The target is 6,7-dimethyl-8-ribityllumazine synthase from Dehalococcoides mccartyi.

Target sequence: MGKEFSGVLNGQGLKIALVVSRFNEFITSKLLSGAKDSLERHGVSADNTDVAWVPGAFEIPLVAQKLAKSGRYDAVVCLGAVIRGSTPHFEYVSSEVSKGIARVGLDAGLPVIFGVITADSIEQAIERAGTKMGNKGFDAATQAIEVANLMKNLT

Starting nanobody, numbered sequentially rather than by an antibody scheme: QVQLQESGGGLVQPGGSLRLSCAASGFTSDYGNMNWVRQAPGEGREWVSSIRLYNGYKYYADSVKGRFTIARDNVKNTLYLLMDSLKSDDTAVYYCARRAGAARGSVDDIDSWGQGTQVTVSS

Predicted complex (target, then binder):
């Protein structure tokens, strides 16, 4: 029988960095609140949670990279909102941000979680930044805890 | 299953140099960090230096930065600490240790320890 690996949702002792874009702050502030709520509920102390604000989603990968390389964190959670306007640039921006965040995690060798909303409208974005159970920031922080613990089990 | 054995400690004069070694076995993954941690008499354990197994990034406590160098020989699976410009404050038992997760910070989450090797810096 092969091994089955999983990560528990116990955040005690974990150090987490949150990278939050200011653009669309009325959405991203809700993502941040949800992420903090998840971390707290799963035992990550506020003292172990650092927040870095960046101007827009495009700046997220660079700052996440610096934090991931610092050695200070078990995981990095990226929070932002990219909302479709009337042009195809939406797809290009959202694609570059998602690829950049994925590359940071692979290069640094630790969890860097994509918690960026990509939505066709403001209404759609609001739905995904709702209550803590329907909040992408909450979900991203929960994923960070699970993956960080999963990675420890693979050692 | 991780087994860690330090060597290379000893008595040295201030300003002198030593090289510590840690023979490691039982690793099945390149996740996490190898660490040097020290404990002076009557004090708690203090993190000294780490190397991230995945990519070789190195981290140092402010108290040793510029004087100590961590290195790893992947072929021999051996961790080193090259200590230069030693001071009396460096007197301690030095432990090789494995830690998952963050490379810097508290020693409370270390999951494997060696037996330690004594370094004494005295005139």
């Amino acid at each position: 029988m092969g091994k089955e690996f999983s990560g528990v949702l116990n955040g005690q002792g974990l150090k987490i960095a949150l990278v939050v874009s200011r653009f669309n702050e009325f959405i991203t502030s809700k993502l941040l609140s949800g992420a903090k709520d998840s971390l707290e509920r799963h035992g990550v102390s506020a003292d172990n949670t650092d927040v870095a604000w960046v101007p827009g989603a495009f700046e997220i990968p660079l700052v996440a990279q610096k934090l991931a390389k610092s050695g200070r964190y078990d995981a990095v959670v990226c929070l932002g909102a990219v909302i479709r306007g009337s042009t195809p640039h939406f797809e290009y921006v959202s694609s570059e941000v998602s690829k950049g965040i994925a590359r940071v995690g692979l290069d640094a060798g630790l969890p860097v979680i994509f918690g960026v909303i990509t939505a066709d409208s403001i209404e759609q974005a609001i739905e995904r930044a709702g209550t803590k159970m329907g909040n992408k920031g909450f979900d991203a922080a929960t994923q960070a805890i699970e993956v960080a613990n999963l990675m420890k089990n693979l050692t | 299953q991780v087994q860690l054995q330090e060597s290379g400690g000893g008595l040295v004069q201030p300003g002198g140099s030593l090289r510590l070694s840690c023979a490691a076995s039982g690793f099945t993954s390149d996740y996490g960090n190898m660490n040097w941690v020290r404990q002076a008499p009557g004090e708690g354990r203090e993190w000294v230096s780490s190397i991230r197994l995945y990519n070789g990034y190195k981290y140092y406590a402010d108290s040793v930065k510029g004087r100590f160098t961590i290195a790893r020989d992947n072929v021999k699976n051996t961790l080193y600490l090259l200590m230069d410009s030693l001071k009396s404050d460096d007197t301690a038992v030095y432990y090789c240790a494995r830690r998952a997760g963050a490379a810097r910070g508290s020693v409370d989450d270390i999951d494997s320890w060696g037996q330690g090797t004594q370094v004494t810096v005295s005139s």

All structures and changes in binding described here are predictions, not measurements.

## Round 1: Y31N and R52L

With Y31N and R52L, binding is expected to fall far below that of the starting design. In CDR1, Y31 lies against target M151 and K152, while R52 in CDR2 hydrogen-bonds to the backbone of target G109. The variant has no reliable pose, possibly because asparagine offers less packing surface and leucine's side chain cannot donate that bond.

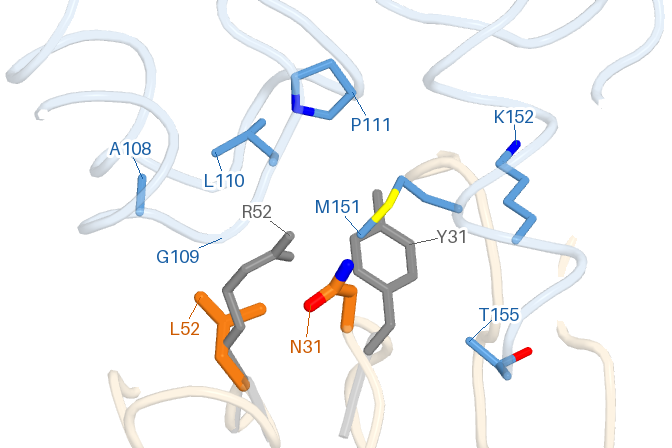
Y31N and R52L on the earlier pose near target G109, M151 and K152, with old side chains gray, new ones orange and target residues blue. In every panel, a dashed line is a polar contact in that particular model; the discussion ignores those that don't recur across predictions.

## Round 2: N55E and Y57D

Predicted affinity with N55E and Y57D is severely compromised, and the binder's placement becomes uncertain. In CDR2, N55 grazes target D107 and A108, and Y57 rests on target K69. Adding negative charge near D107 or removing the aromatic ring could each be responsible.

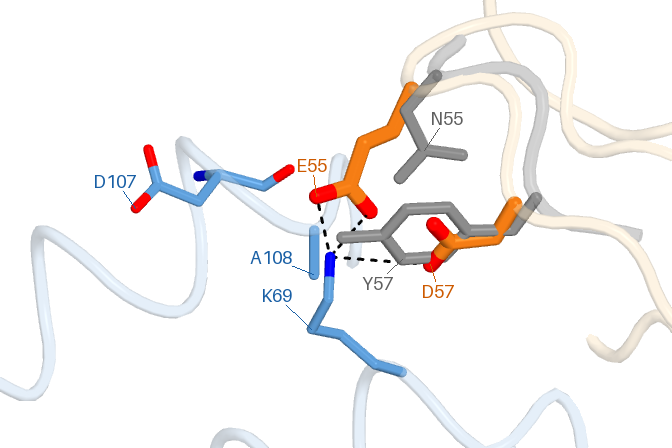
N55E and Y57D beside target K69, D107 and A108.

## Round 3: A100P and A102V

Under A100P and A102V in CDR3, the modelled interface becomes much stronger, making this the current lead. P100 keeps alanine's contact with target K152 and may stiffen the loop. V102 retains the backbone hydrogen bond to target D74 but packs against D74 and L110 instead of Y73.

Binder R99 gains a salt bridge to target D74 and a bond to the G13 backbone, and binder A103 reaches target K15. Binder R52 and Y54 lose their bonds to the target backbone, a cost that better seating of CDR3 seems to outweigh.

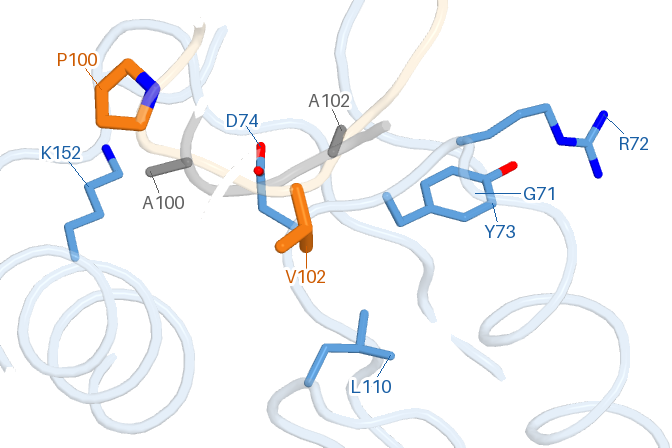
A100P and A102V with target Y73, D74, L110 and K152.

## Round 4: Y54N

The binder is modified through Y54N, and its predicted affinity rises. Tyrosine leans on target G109, whereas asparagine hydrogen-bonds to its backbone. A small amide apparently suits this exposed main chain better, and N54 is carried forward.

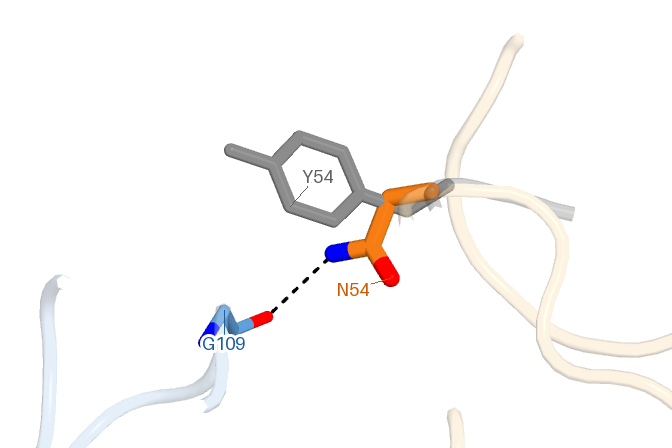
Y54N beside target G109.

## Round 5: G101L and S106R

Together, G101L and S106R are predicted to be strongly affinity-reducing. In the current lead, G101 only brushes target D74 and K152, and S106 just reaches target K15. The variant finds no convincing pose, so perhaps this version of CDR3 cannot accommodate both larger side chains.

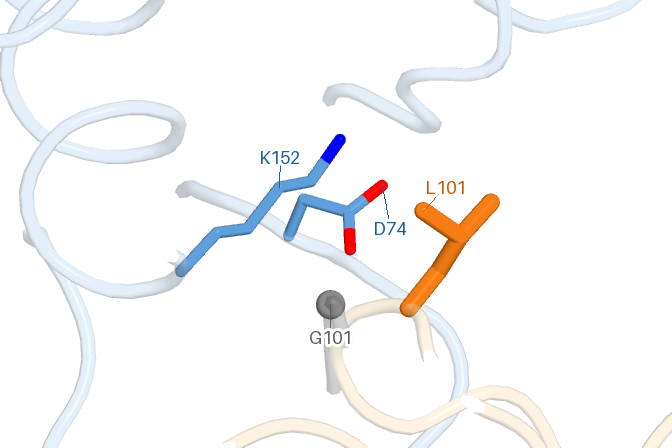
G101L near target D74 and K152.

## Round 6: D30S

With D30S, binding is expected to stay level with the current lead. Neither side chain makes a lasting target contact from this CDR1 position, which probably explains the indifference. D30 stays.

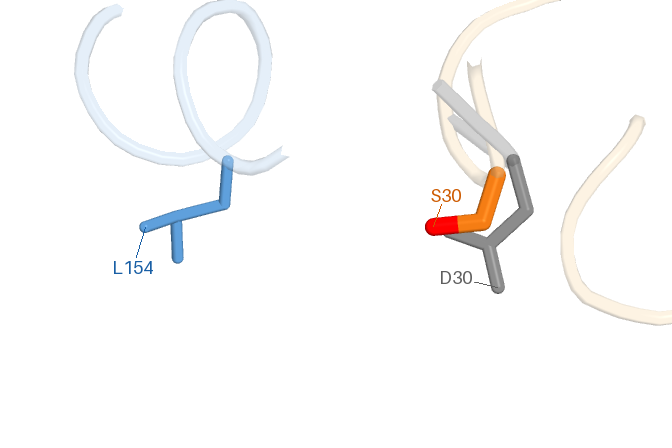
D30S with target L154.

## Round 7: G101L and R104V

Predicted affinity with G101L and R104V is essentially unaltered, and the pair is not adopted. Where glycine makes little contact, L101 nestles against target L14, D74, A148 and K152. V104 keeps the main-chain bond to target G71 but gives up arginine's bond to the S70 backbone and its packing against R72. Gains and losses may cancel, or both may be small.

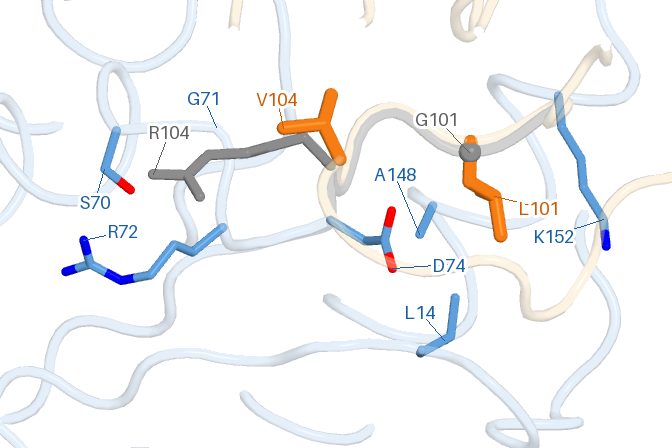
G101L and R104V among target L14, G71, D74, A148 and K152.

## Round 8: R99Y, G101S and R104Y

Under R99Y, G101S and R104Y, the computed interface becomes much weaker. Y99 loses arginine's hold on target G13 and D74, binder V102 also lets go of D74, and binder A103 leaves target K15. A new bond from S101 to target D74 does not compensate, nor does Y104 keeping contact with target G71 and R72. Losing the salt bridge is a plausible cause, though it is not isolated.

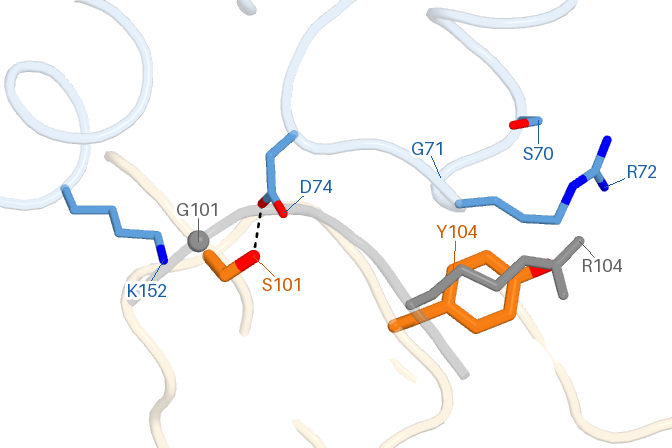
G101S and R104Y with target G71, R72 and D74.

## Round 9: S29D, R99L and V102K

The binder takes S29D, R99L and V102K, and its predicted affinity falls steeply, leaving no dependable pose. Leucine cannot reproduce the R99 salt bridge to target D74, and K102 puts charge where valine meets hydrophobic target L110. S29 only skims target K152 and L154, so its part is harder to judge.

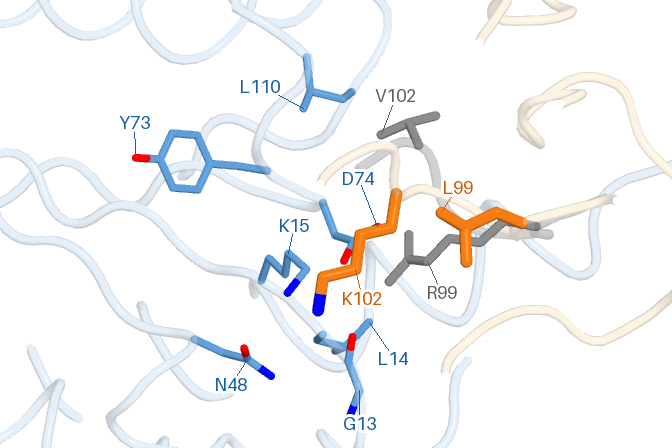
R99L and V102K overlaid on the earlier pose, near target G13, D74 and L110.

## Round 10: R52K and Y59R

R52K with Y59R is predicted to be sharply affinity-reducing, with no well-defined complex. In the current lead, R52 bonds to the backbone of target A108, while Y59 bonds to that of target K69 and covers S70 and G71. Both replacements can donate hydrogen bonds, but probably lack the required geometry, particularly tyrosine's rigid ring.

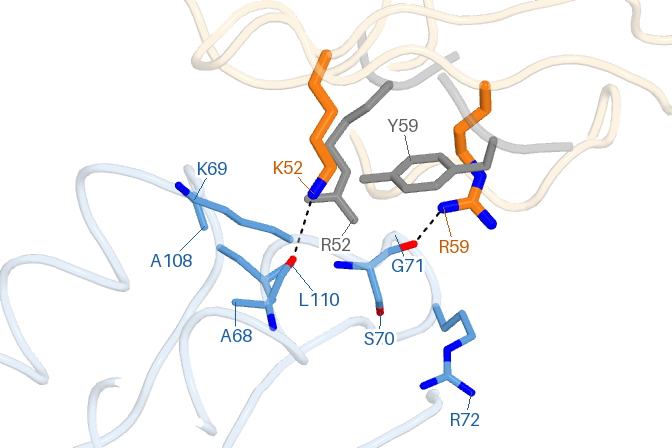
R52K and Y59R near target K69, S70, G71 and A108.

## Round 11: G101L, R104V and S106R

With G101L, R104V and S106R, binding is expected to match the current lead, which stays. L101 and V104 behave as in round 7. Unlike serine, R106 hydrogen-bonds to target N48 and lies along K15, despite their like charges. Only R104V separates this variant from round 5, suggesting that less bulk or charge at 104 makes the other two tolerable.

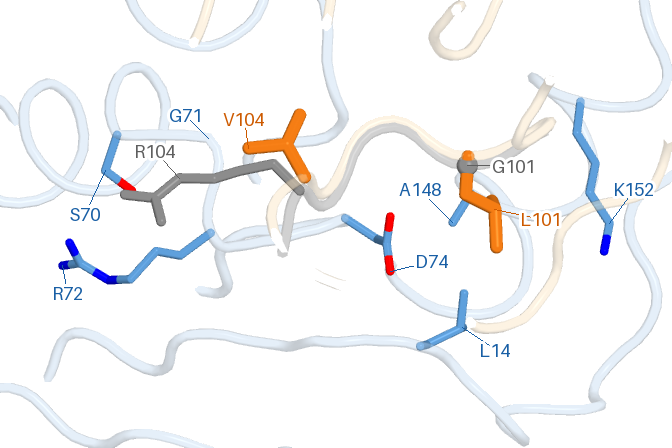
G101L and R104V with target L14, G71, D74 and K152.

## Round 12: V102L

Predicted affinity with V102L is compromised. Leucine preserves the backbone bond to target D74 and the contact with L110, but no longer packs against D74. The shorter, beta-branched valine seems to fit more snugly.

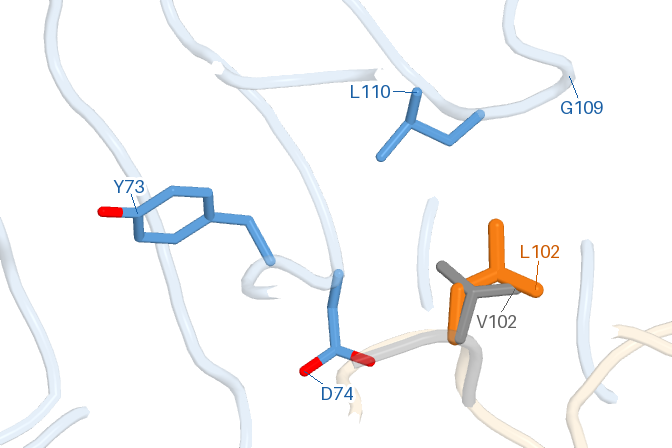
V102L beside target D74 and L110.

## Round 13: N54T, R99F and A103I

Under N54T, R99F and A103I, the modelled interface becomes far weaker, and the binder cannot be placed with confidence. F99 cannot form the salt bridge to target D74, and T54 may miss asparagine's bond to target G109. A103 sits against target K15 and Y73 with its backbone bonded to D74, a space isoleucine could overcrowd.

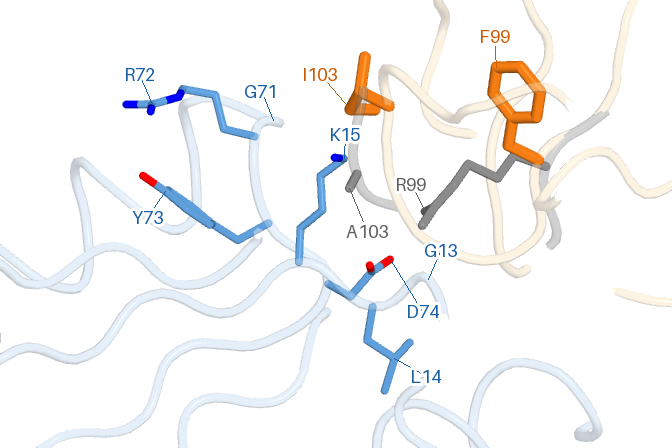
R99F and A103I overlaid on the earlier pose, near target K15, Y73 and D74.

## Round 14: P100A

The binder reverts through P100A, and its predicted affinity falls. Both residues touch target K152, and binder T28 even gains contact with target T155, so the contacts do not explain the loss. Proline may help by restricting the loop's conformation.

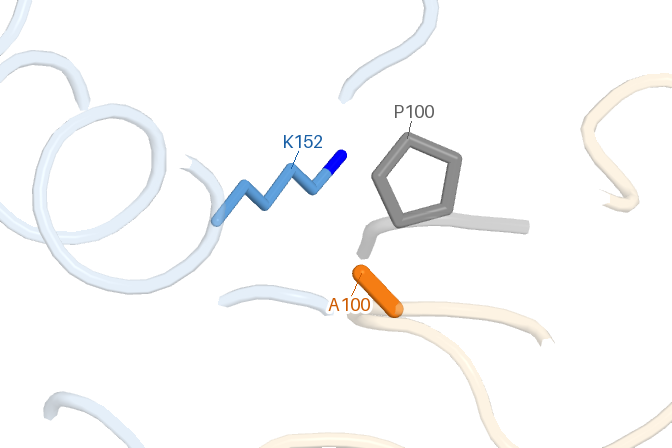
P100A beside target K152.

## Round 15: Y59S, V102I and S106D

Y59S, V102I and S106D are computed to be heavily affinity-reducing. S59 abandons tyrosine's contacts with target K69 through G71, and binder N54 and N55 lose their bonds to target G109 and A108. I102 preserves valine's contacts, while binder D106 and D109 gain salt bridges to target K15 and K152, respectively. These apparently cannot make up for a loosened CDR2.

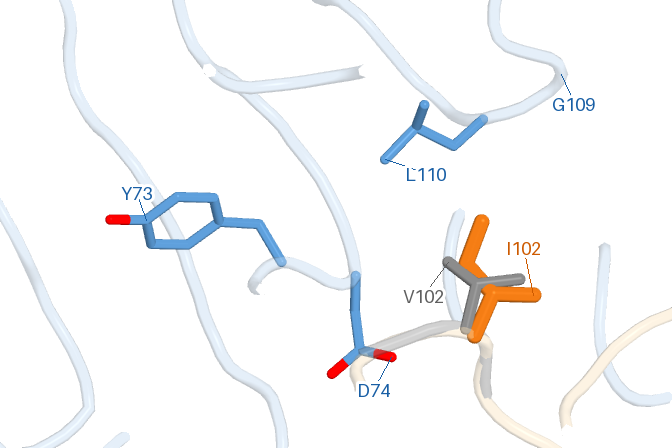
V102I near target D74 and L110.

## Round 16: N33A, R104V and S106R

With N33A, R104V and S106R, binding is expected to increase, and all three enter the current lead. V104 holds target G71 while releasing S70 and R72, and R106 again engages target N48 and K15. Binder D108 and D109 now form salt bridges to that lysine, plausibly offsetting repulsion from binder R99 and R106.

Neither N33 nor A33 in CDR1 touches the target steadily. Relative to round 11, this design both adds A33 and retains G101, so the credit cannot be assigned to one position.

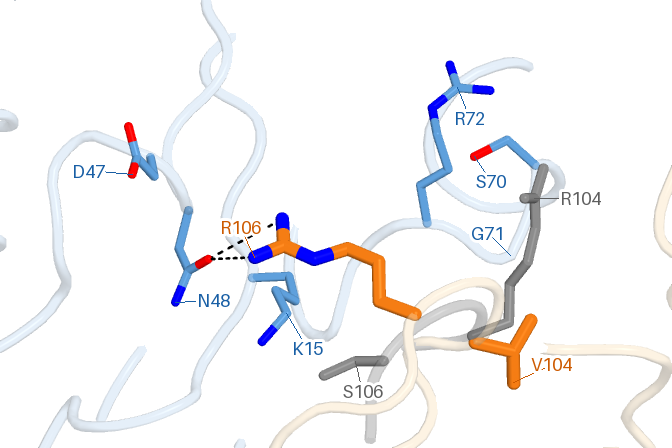
R104V and S106R with target K15, N48 and G71.

## Round 17: N54K, V104Q and R106Q

Predicted affinity with N54K, V104Q and R106Q is badly compromised. K54 loses the bond to target G109, and Q106 still touches target K15 but misses N48. Q104 keeps valine's contacts with target G71. Packing also slips between binder Y31 and target K152, and between binder V102 and target D74. The lost hydrogen bonds make positions 54 and 106 the likelier causes.

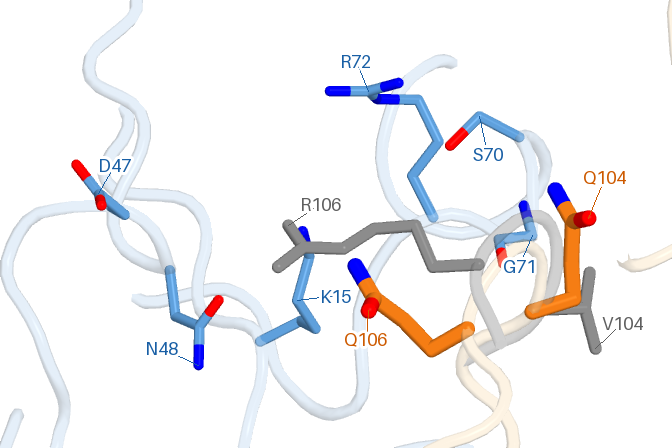
V104Q and R106Q with target K15, N48 and G71.

## What the target wants

The best design comes from round 16 and carries N33A, Y54N, A100P, A102V, R104V and S106R. It is predicted to bind far better than the start, with a confidently modelled interface.

Final sequence: QVQLQESGGGLVQPGGSLRLSCAASGFTSDYGAMNWVRQAPGEGREWVSSIRLNNGYKYYADSVKGRFTIARDNVKNTLYLLMDSLKSDDTAVYYCARRPGVAVGRVDDIDSWGQGTQVTVSS

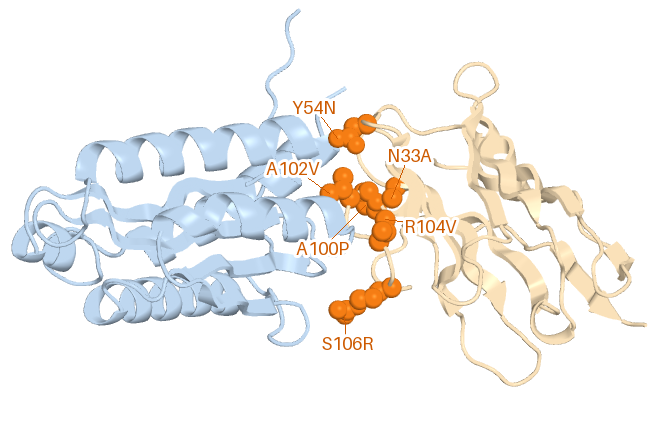
The final complex, with the target pale blue, the binder pale orange and side chains that differ from the start as orange spheres.

The predictions favor a CDR3 seated around target D74, with arginine at 99 for the salt bridge, proline at 100, compact valine at 102 and probably a small residue at 103. Position 104 holds target G71 through its backbone, so valine suffices. Arginine at 106 is favored in combination with A33 and V104, with binder D108 and D109 pairing with target K15.

Elsewhere, the models favor keeping Y31 against target M151 and K152, Y59 across target K69 to G71, and asparagine at 54 for the backbone of target G109. They disfavor leucine at 102, alanine at 100, and the acidic pair at 55 and 57. Every variant replacing Y31, R52, Y59 or R99 is predicted to fare much worse, although each carries other substitutions too. Extra packing at 101 brings no predicted gain in the combinations tried.